Engineer: The target is a bacterial DUF5666 domain-containing protein: MTRRHVWILLAGAAALAVSGAGRAHHSFQATYDEEAEPIEIEGVVKELVWRNPHSFLRVDVTEADGSVETWVLEWASINQLSEAQLTRTTLLPGQQIVASGLPPRDSGYNRLLLREVTRPSDGWAWRGRVR

The starting binder is a nanobody, numbered sequentially along its chain: EVQLVESGGGLVQPGGSLRLSCAASDYSFSGYTRGWYRQAPGKGREFVAAISFSRSAKYADSVKGRFTISRDNSKNTVYLQMNSLRAEDTAVYYCAAGRAGRKTFDYWGQGTQVTVSS

The predicted pose of the binder on its target:
Amino acid sequence: MTRRHVWILLAGAAALAVSGAGRAHHSFQATYDEEAEPIEIEGVVKELVWRNPHSFLRVDVTEADGSVETWVLEWASINQLSEAQLTRTTLLPGQQIVASGLPPRDSGYNRLLLREVTRPSDGWAWRGRVR
Amino acid sequence: EVQLVESGGGLVQPGGSLRLSCAASDYSFSGYTRGWYRQAPGKGREFVAAISFSRSAKYADSVKGRFTISRDNSKNTVYLQMNSLRAEDTAVYYCAAGRAGRKTFDYWGQGTQVTVSS
């Protein structure tokens, strides 16, 4: 009765094997909790890994105690990002960003499926769904 | 409108143990850094421990080896296991939450009293 999360998890797990065209959605569903509320982080770009099938944004996040932890934000393919007019230099090391995305099913990792990223210094932003 | 609710405080003898819990009412905070601070009468608020989303933990030197912070992200709850308690651990303990990457904590609980006394 206090376990609404159980129902969400069961519904997510029941979304099984679909055609090959849906394969990317199922891979993300296995890694990320698509039913969860997105979580938000802020930090400094460490590296934009520009590659297929998925680019990644590595972000250094400074905690309140001064320690630094690297987060890995899974992003879209080079083609999808290029269609949105991003390039390998759109986000450069040292730039401050705010990002949000879906958490991993295994909460032991600092990892997100990226949904939104903004650069407060100039107001640049990207919003979308990664395939 | 986030509420952080501490529990588990009380009176305990020196050398004893207590376990504090802090539940958050909003699951959007599951990715937040969570921490514990304490404030003894007449003193400023003092850092005790913090834990990241991936469960990387940090401790004040005064509690290392005696206190353990942990979190259950599925319950949006953080814990502080306090062992080998001493009189100087007497304080009001506050849990806190802040967005990963912020230098300060944005949300604080009301506090729970821990008293270590014979």

Analyst: All structures and binding outcomes here are computed, not measured.

Engineer: Does Thr33Ser/Ser54Asn/Arg55Thr/Gly101Ser in the binder weaken binding?

Analyst: Yes, it is predicted to. In the starting binder, Thr33 in CDR1 hydrogen-bonds to target Glu63, Ser54 and Arg55 in CDR2 to target Asn110 and Ser107, and the Gly101 backbone in CDR3 to target Thr62. The variant has no reliable placement, and with all three loops altered, no single edit can be blamed.

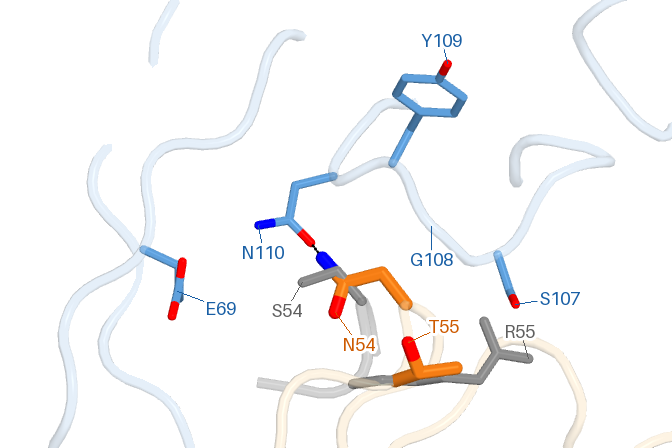
Ser54Asn/Arg55Thr near target Ser107, Tyr109 and Asn110, with old side chains gray, new ones orange and target residues blue. Here and below, any dashes link polar atoms that lie close in one sampled model; the text goes by what most predictions agree on, which may be fewer bonds.

Engineer: I claim Ser28Thr/Ser52Gly binds better than the starting design. Agree or disagree?

Analyst: Disagree; predicted binding is about equal. Binder Ser28 only grazes target Glu37 and Ile39, and threonine makes no lasting contact. Gly52 gives up serine's hydrogen bond to target Glu69, and binder Ser54 and Ser56 lose theirs too, so these bonds appear dispensable here.

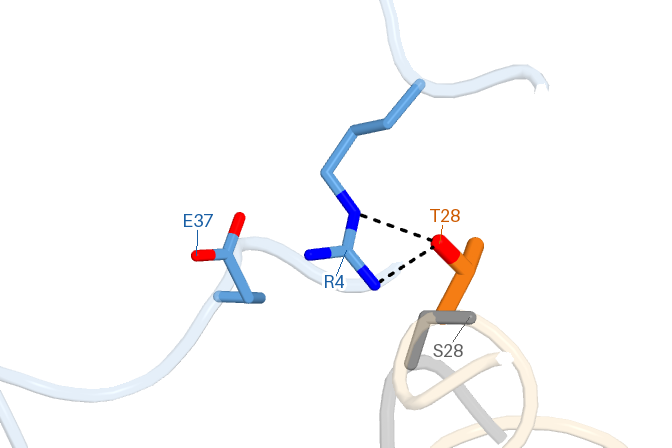
Ser28Thr with target Arg4 and Glu37.

Engineer: Is Tyr27Leu/Ser54Leu/Arg99Tyr/Ala100Ile an improvement over the starting design?

Analyst: No, it is a predicted step backward. The edits remove binder Arg99's salt bridge to target Glu40 and Ser54's hydrogen-bonding hydroxyl, and add bulk where Ala100 meets target Ile41. Binder Tyr27 has no steady contact to lose. The variant's position is uncertain, so the cause stays open.

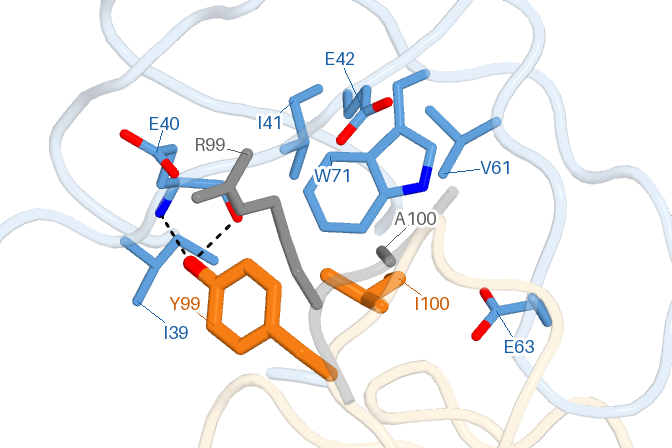
Arg99Tyr/Ala100Ile near target Glu40, Ile41 and Trp71.

Engineer: Suppose Phe53Leu/Arg102Val were introduced. What would happen to binding?

Analyst: It would probably weaken, by the prediction. Binder Phe53 lies against target Trp71, Pro104, Ser107 and Tyr109, while Arg102 pairs with target Glu42. No dependable complex emerges for the variant. Leucine may cover that patch less well than a flat ring, and valine cannot form a salt bridge.

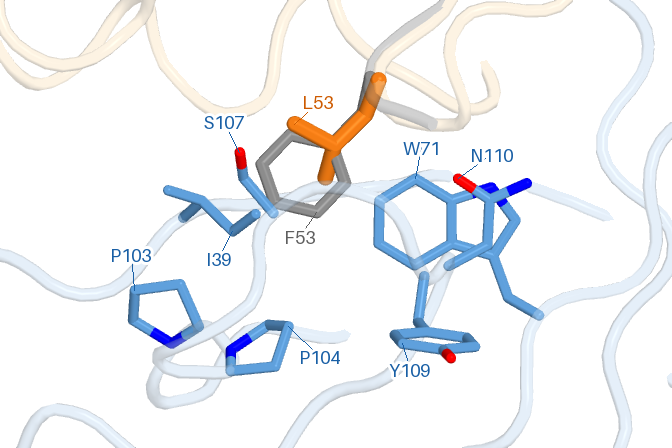
Phe53Leu laid onto the earlier design's pose, near target Trp71, Pro104 and Tyr109.

Engineer: Any binding penalty from Thr33Ser/Ala100Val?

Analyst: None; it is a predicted bonus, and this becomes the best design so far. Binder Ser33 keeps the hydrogen bond to target Glu63. Val100 retains alanine's contacts with target Ile41 and Glu42 and also reaches Trp71. Elsewhere, binder Phe53 gains target Ile39 and Arg102 gains a backbone bond to target Ala64, though Arg99 loses its salt bridge. Fuller nonpolar contact may explain the gain, but neither edit is tested alone.

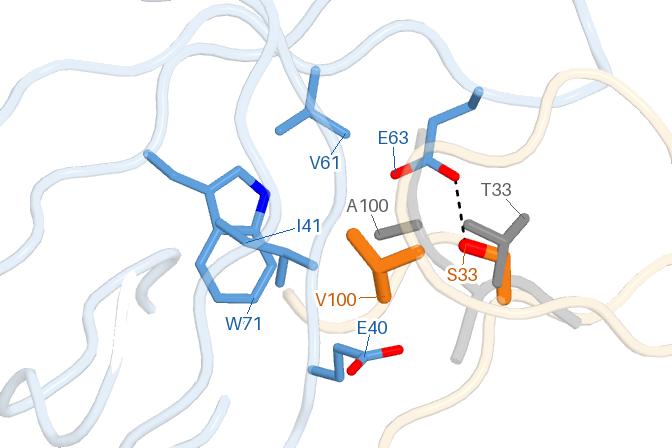
Thr33Ser/Ala100Val near target Ile41, Glu63 and Trp71.

Engineer: Is binding enhanced by adding Phe53Asn/Ser54Leu/Ser56Asn/Thr104Leu?

Analyst: No, it is greatly diminished in the prediction, with no trustworthy placement. Binder Phe53 covers target Ile39 and Trp71, a greasy surface that polar asparagine should suit poorly. The serines that bond to target Asn110 and Glu69 also go, while binder Thr104 only skims target Ala64.

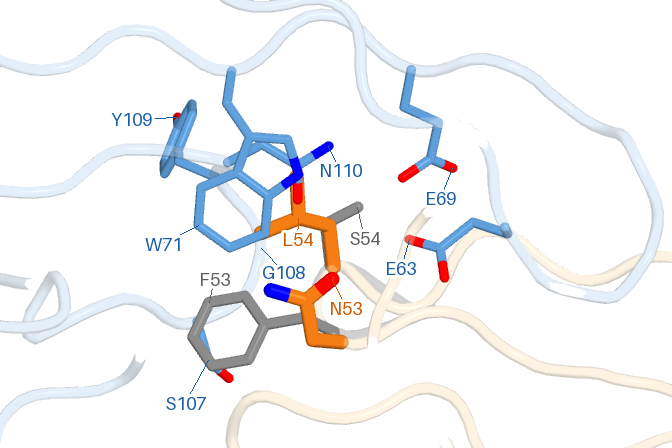
Phe53Asn/Ser54Leu laid onto the earlier design's pose, near target Trp71, Tyr109 and Asn110.

Engineer: Does Ser52Arg/Arg102His weaken binding?

Analyst: No, predicted binding looks unaffected, so these edits are not kept. Binder Arg52 trades serine's bond to target Glu69 for a salt bridge with Asp65, a hydrogen bond to Ser67 and contact with Glu63. His102 replaces the salt bridge to target Glu42 with a hydrogen bond. Binder Ser54 switches from target Asn110 to Glu69. Gains and losses may simply cancel.

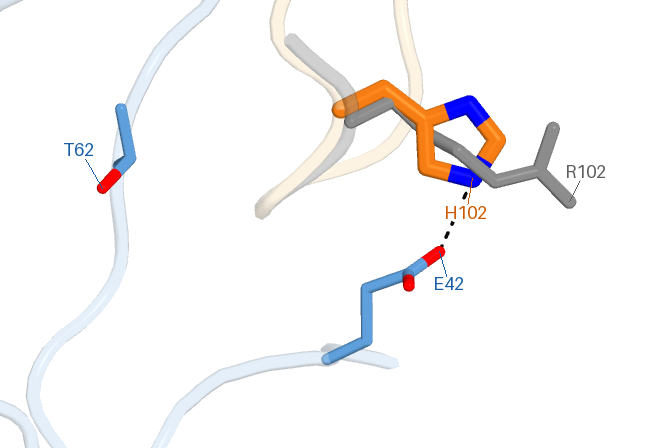
Arg102His beside target Glu42 and Thr62.

Engineer: My claim is that Gly31Leu/Ser52Asn/Phe53Leu/Gly101Phe beats the best design so far. Do you agree?

Analyst: I disagree; it is predicted to bind far worse, and its arrangement is unresolved. Binder Gly31 sits lightly by target Ile39, and Gly101 by target Val61 to Glu63, so large side chains could crowd both spots. The binder also loses the ring at 53 and the Ser52 hydroxyl that bonds to target Glu69.

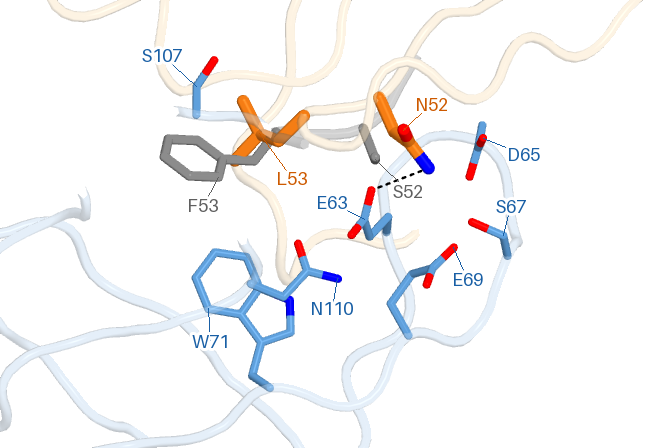
Ser52Asn/Phe53Leu near target Glu69, Trp71 and Ser107.

Engineer: Would Ser33Asp/Phe105Glu improve on the best design so far?

Analyst: No, it is a large predicted step backward. Binder Ser33 hydrogen-bonds to target Glu63, and Phe105 in CDR3 rests on target Ala64. Both edits bring negative charge toward an acidic stretch of the target. Repulsion is plausible, although the variant yields no credible complex to check.

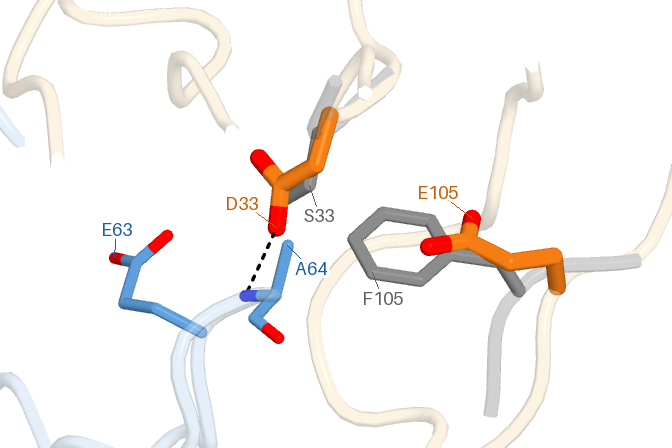
Ser33Asp/Phe105Glu near target Glu63 and Ala64.

Engineer: What would happen with Ser56Gly/Gly101Arg/Thr104Ile/Phe105Ser?

Analyst: Binding is expected to weaken sharply, and the binder cannot be placed with confidence. It loses Ser56's bond to target Glu69 and the Phe105 ring against target Ala64, which Thr104 only brushes. Arginine might seem suited to the nearby acids, but binder position 101 may need glycine's small size or flexibility.

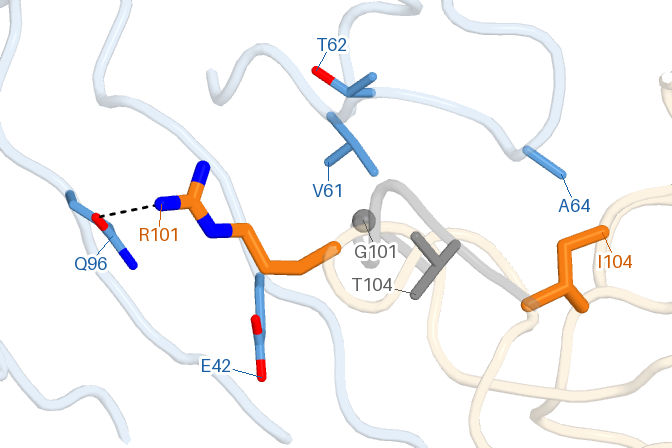
Gly101Arg/Thr104Ile near target Glu42, Thr62 and Ala64.

Engineer: Is there a penalty for Gly31Ile/Lys58Gly?

Analyst: Yes, a heavy predicted penalty. Binder Lys58 in CDR2 lies along target Asp65 and Ser67, and glycine removes both that contact and a positive charge. Isoleucine adds bulk where binder Gly31 approaches target Ile39. Without a settled structure, either edit could be responsible.

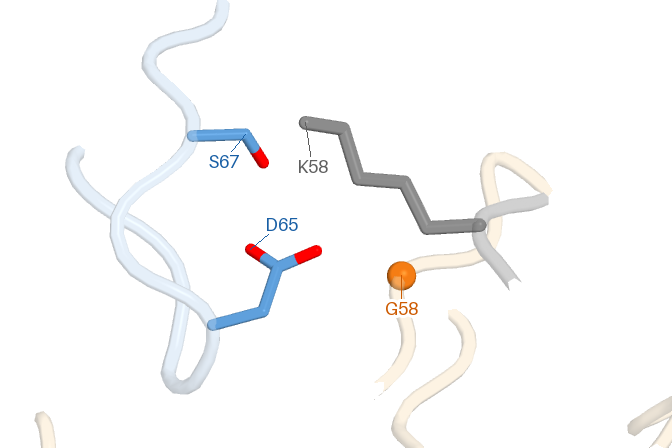
Lys58Gly beside target Asp65 and Ser67.

Engineer: Does Ser52Leu/Phe53Tyr/Gly98Ala/Val100Ala enhance binding?

Analyst: Yes, predicted binding is greatly enhanced, making this the best design so far. Binder Leu52 replaces a hydrogen bond with packing against target Glu63 and Glu69, plausibly using their nonpolar stems. Tyr53 keeps a ring on target Ile39 and Trp71 and exchanges Pro104 for Tyr109. Binder Ala98 just reaches target Ala64. Ala100 still touches target Trp71, but swaps Ile41 for Ile39 and loses the backbone bond to Glu42.

Elsewhere, binder Arg99 pairs with target Glu37 and Ser54 bonds to target Glu69, while Ser33 loses its hydrogen bond. The loops seem to settle into a better joint fit, so the credit belongs to the set.

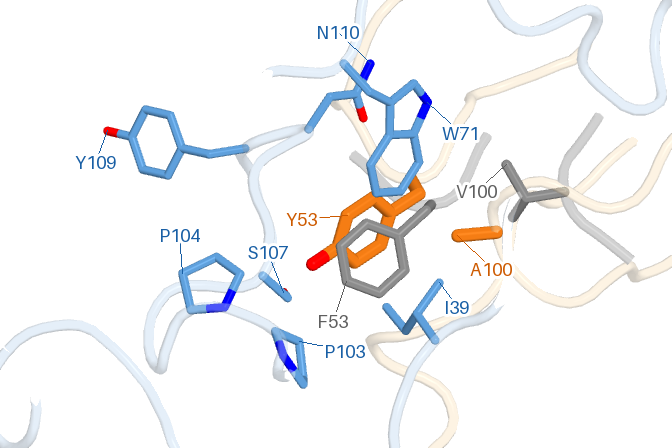
Phe53Tyr/Val100Ala near target Ile39, Trp71 and Tyr109.

Engineer: Does Ser33Thr/Gly101Arg weaken binding from there?

Analyst: Yes, severely, according to the prediction, which finds no convincing placement. Binder Ser33 now only grazes target Glu63, while the Gly101 backbone hydrogen-bonds to it. Threonine restores the starting residue, which makes arginine the likelier culprit, perhaps by disturbing that close backbone approach.

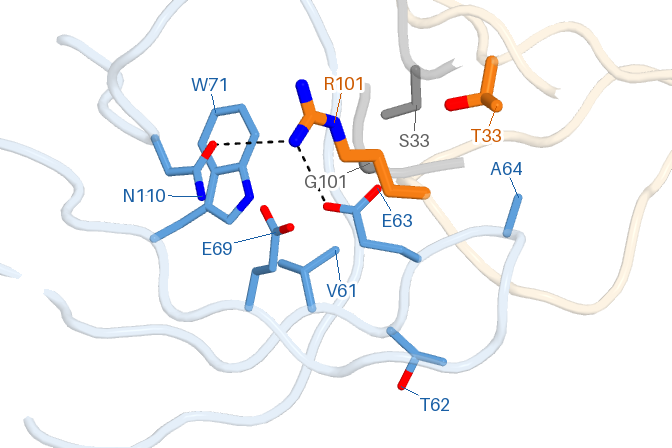
Ser33Thr/Gly101Arg near target Thr62, Glu63 and Ala64.

Engineer: Claim: Ser30Arg/Arg34Met binds better than the best design so far. Agree or disagree?

Analyst: Agree, it is predicted to bind better, and both edits carry forward. In CDR1, binder Ser30 only brushes target Ser107, whereas Arg30 rests against it and forms a salt bridge with target Asp33. Binder position 34 has no steady contact before or after. Binder Tyr53 and Lys58 also gain hydrogen bonds to the backbones of target Tyr109 and Asp65. The new charge pair is a plausible cause, though an indirect effect of Met34 remains possible.

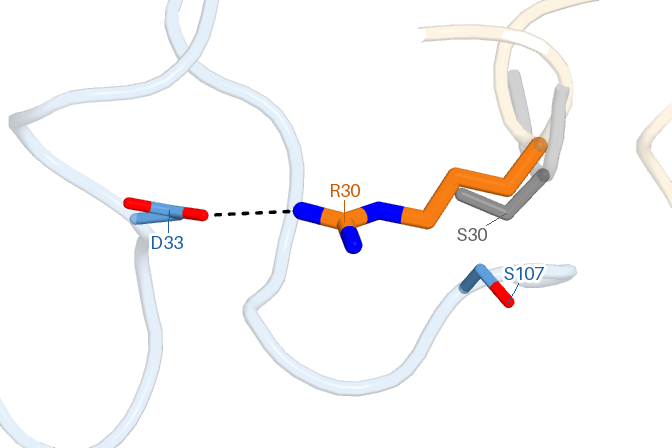
Ser30Arg with target Asp33 and Ser107.

Engineer: Is Ser33Arg/Arg102Asp an improvement on that design?

Analyst: No, it is a major predicted setback. Binder Arg102 has a salt bridge to target Glu40 and a backbone bond to target Ala64; Asp102 holds neither, possibly repelled by the acids. Binder Arg33 pairs with Glu40 instead, but the binder shifts, and its Arg30, Ala50 and Leu52 lose contact with target Ser107, Asp65 and Glu63, respectively.

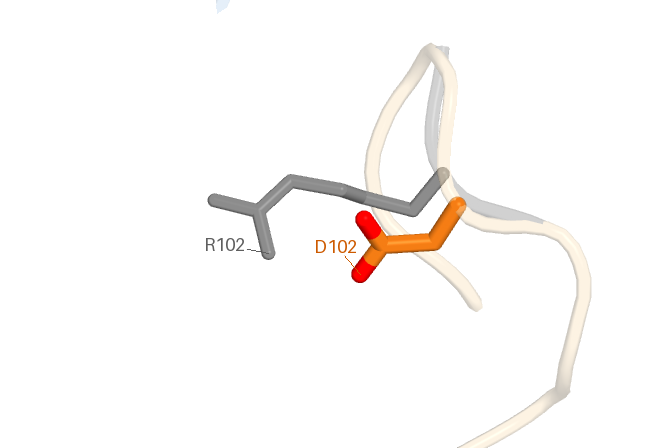
Arg102Asp with the old binder laid onto the new pose, and no target residue close enough to draw.

Engineer: Suppose we introduce Tyr53Asp/Arg102Val. How would binding respond?

Analyst: It would probably weaken a great deal; the modelled complex has no reliable arrangement. Binder Tyr53 covers target Ile39, Trp71 and Gly108 and bonds to the Tyr109 backbone. Aspartate would put a short, charged group on that largely nonpolar patch, while valine removes the salt bridge to target Glu40.

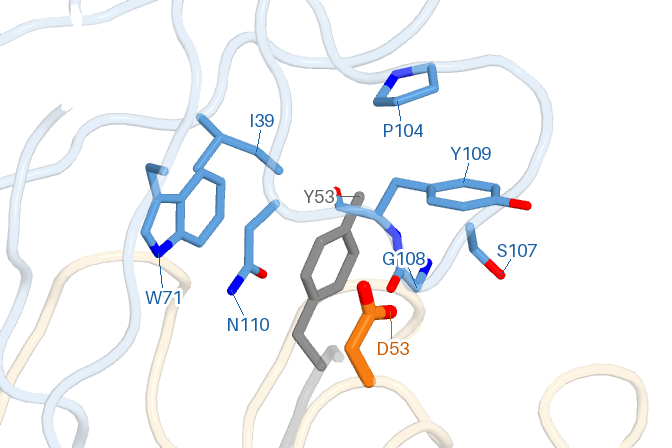
Tyr53Asp laid onto the earlier design's pose, near target Ile39, Trp71 and Tyr109.

Engineer: Any cost to binding from Leu52Gly/Tyr53Phe?

Analyst: Yes, a large predicted cost, with the binder's position left uncertain. Glycine removes binder Leu52's packing against target Glu63, Asp65 and Glu69, and phenylalanine lacks the hydroxyl available to bond with the target backbone. Gly52 alongside Phe53 is tolerated in the earlier Ser28Thr/Ser52Gly trial, so the improved fit seems to depend on Leu52, Tyr53 or both.

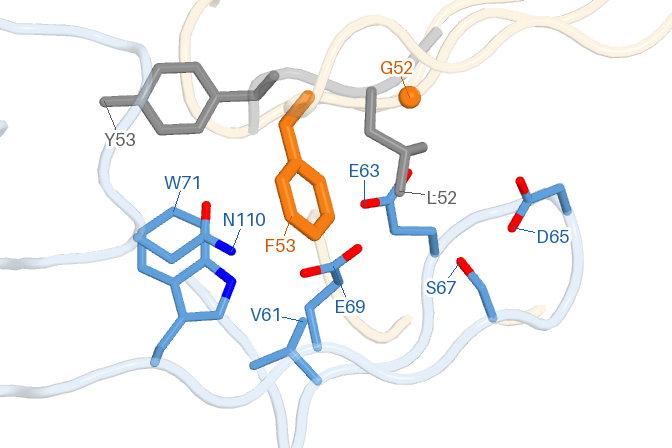
Leu52Gly/Tyr53Phe near target Glu63, Glu69 and Trp71.

Engineer: Is binding enhanced by Ser33Gln/Ala50Ile/Tyr53Ser/Lys103Arg?

Analyst: No, it is predicted to be much diminished. Binder Gln33 gains hydrogen bonds to target Glu63 and Ala64, and Ile50 keeps alanine's contact with target Asp65. But of tyrosine's partners, Ser53 retains only target Trp71. Binder Arg103 stays against target Thr62 yet loses lysine's salt bridge to Glu42, and binder Lys58 loses its bond to target Asp65. The new contacts apparently cannot offset these losses.

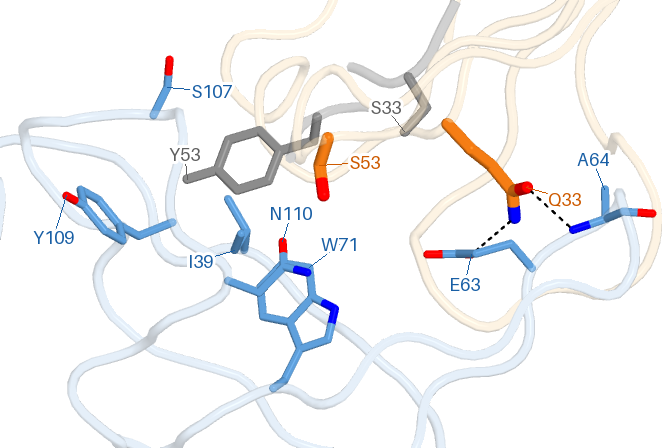
Ser33Gln/Tyr53Ser near target Glu63, Ala64 and Trp71.

Engineer: Which design comes out best overall?

Analyst: The one from the Ser30Arg/Arg34Met trial, which has a confidently modelled interface and is predicted to bind far better than the start. It carries Ser30Arg/Thr33Ser/Arg34Met/Ser52Leu/Phe53Tyr/Gly98Ala: EVQLVESGGGLVQPGGSLRLSCAASDYSFRGYSMGWYRQAPGKGREFVAAILYSRSAKYADSVKGRFTISRDNSKNTVYLQMNSLRAEDTAVYYCAAARAGRKTFDYWGQGTQVTVSS

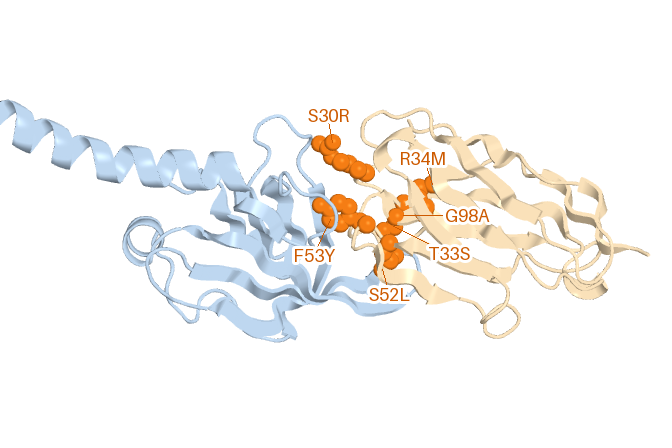
The whole final complex, target pale blue and binder pale orange, with side chains that differ from the start as orange spheres.

Engineer: What does this target want from a binder?

Analyst: The predictions favor an aromatic ring at binder position 53, best seen as tyrosine, over target Ile39 and Trp71, with Leu52 against target Glu63, Asp65 and Glu69. Around these they favor well-placed positive side chains: binder Arg30 at target Asp33, Lys58 at Asp65, Arg102 at Glu40 and Lys103 at Glu42. They also favor small residues at binder positions 31, 33, 54, 100 and 101, and Phe105 against target Ala64.

They disfavor acidic replacements facing this acidic surface, loss of the ring at 53, and side chains added at the binder's Gly31 or Gly101. Since every trial combines edits, these preferences are inferences from recurring patterns.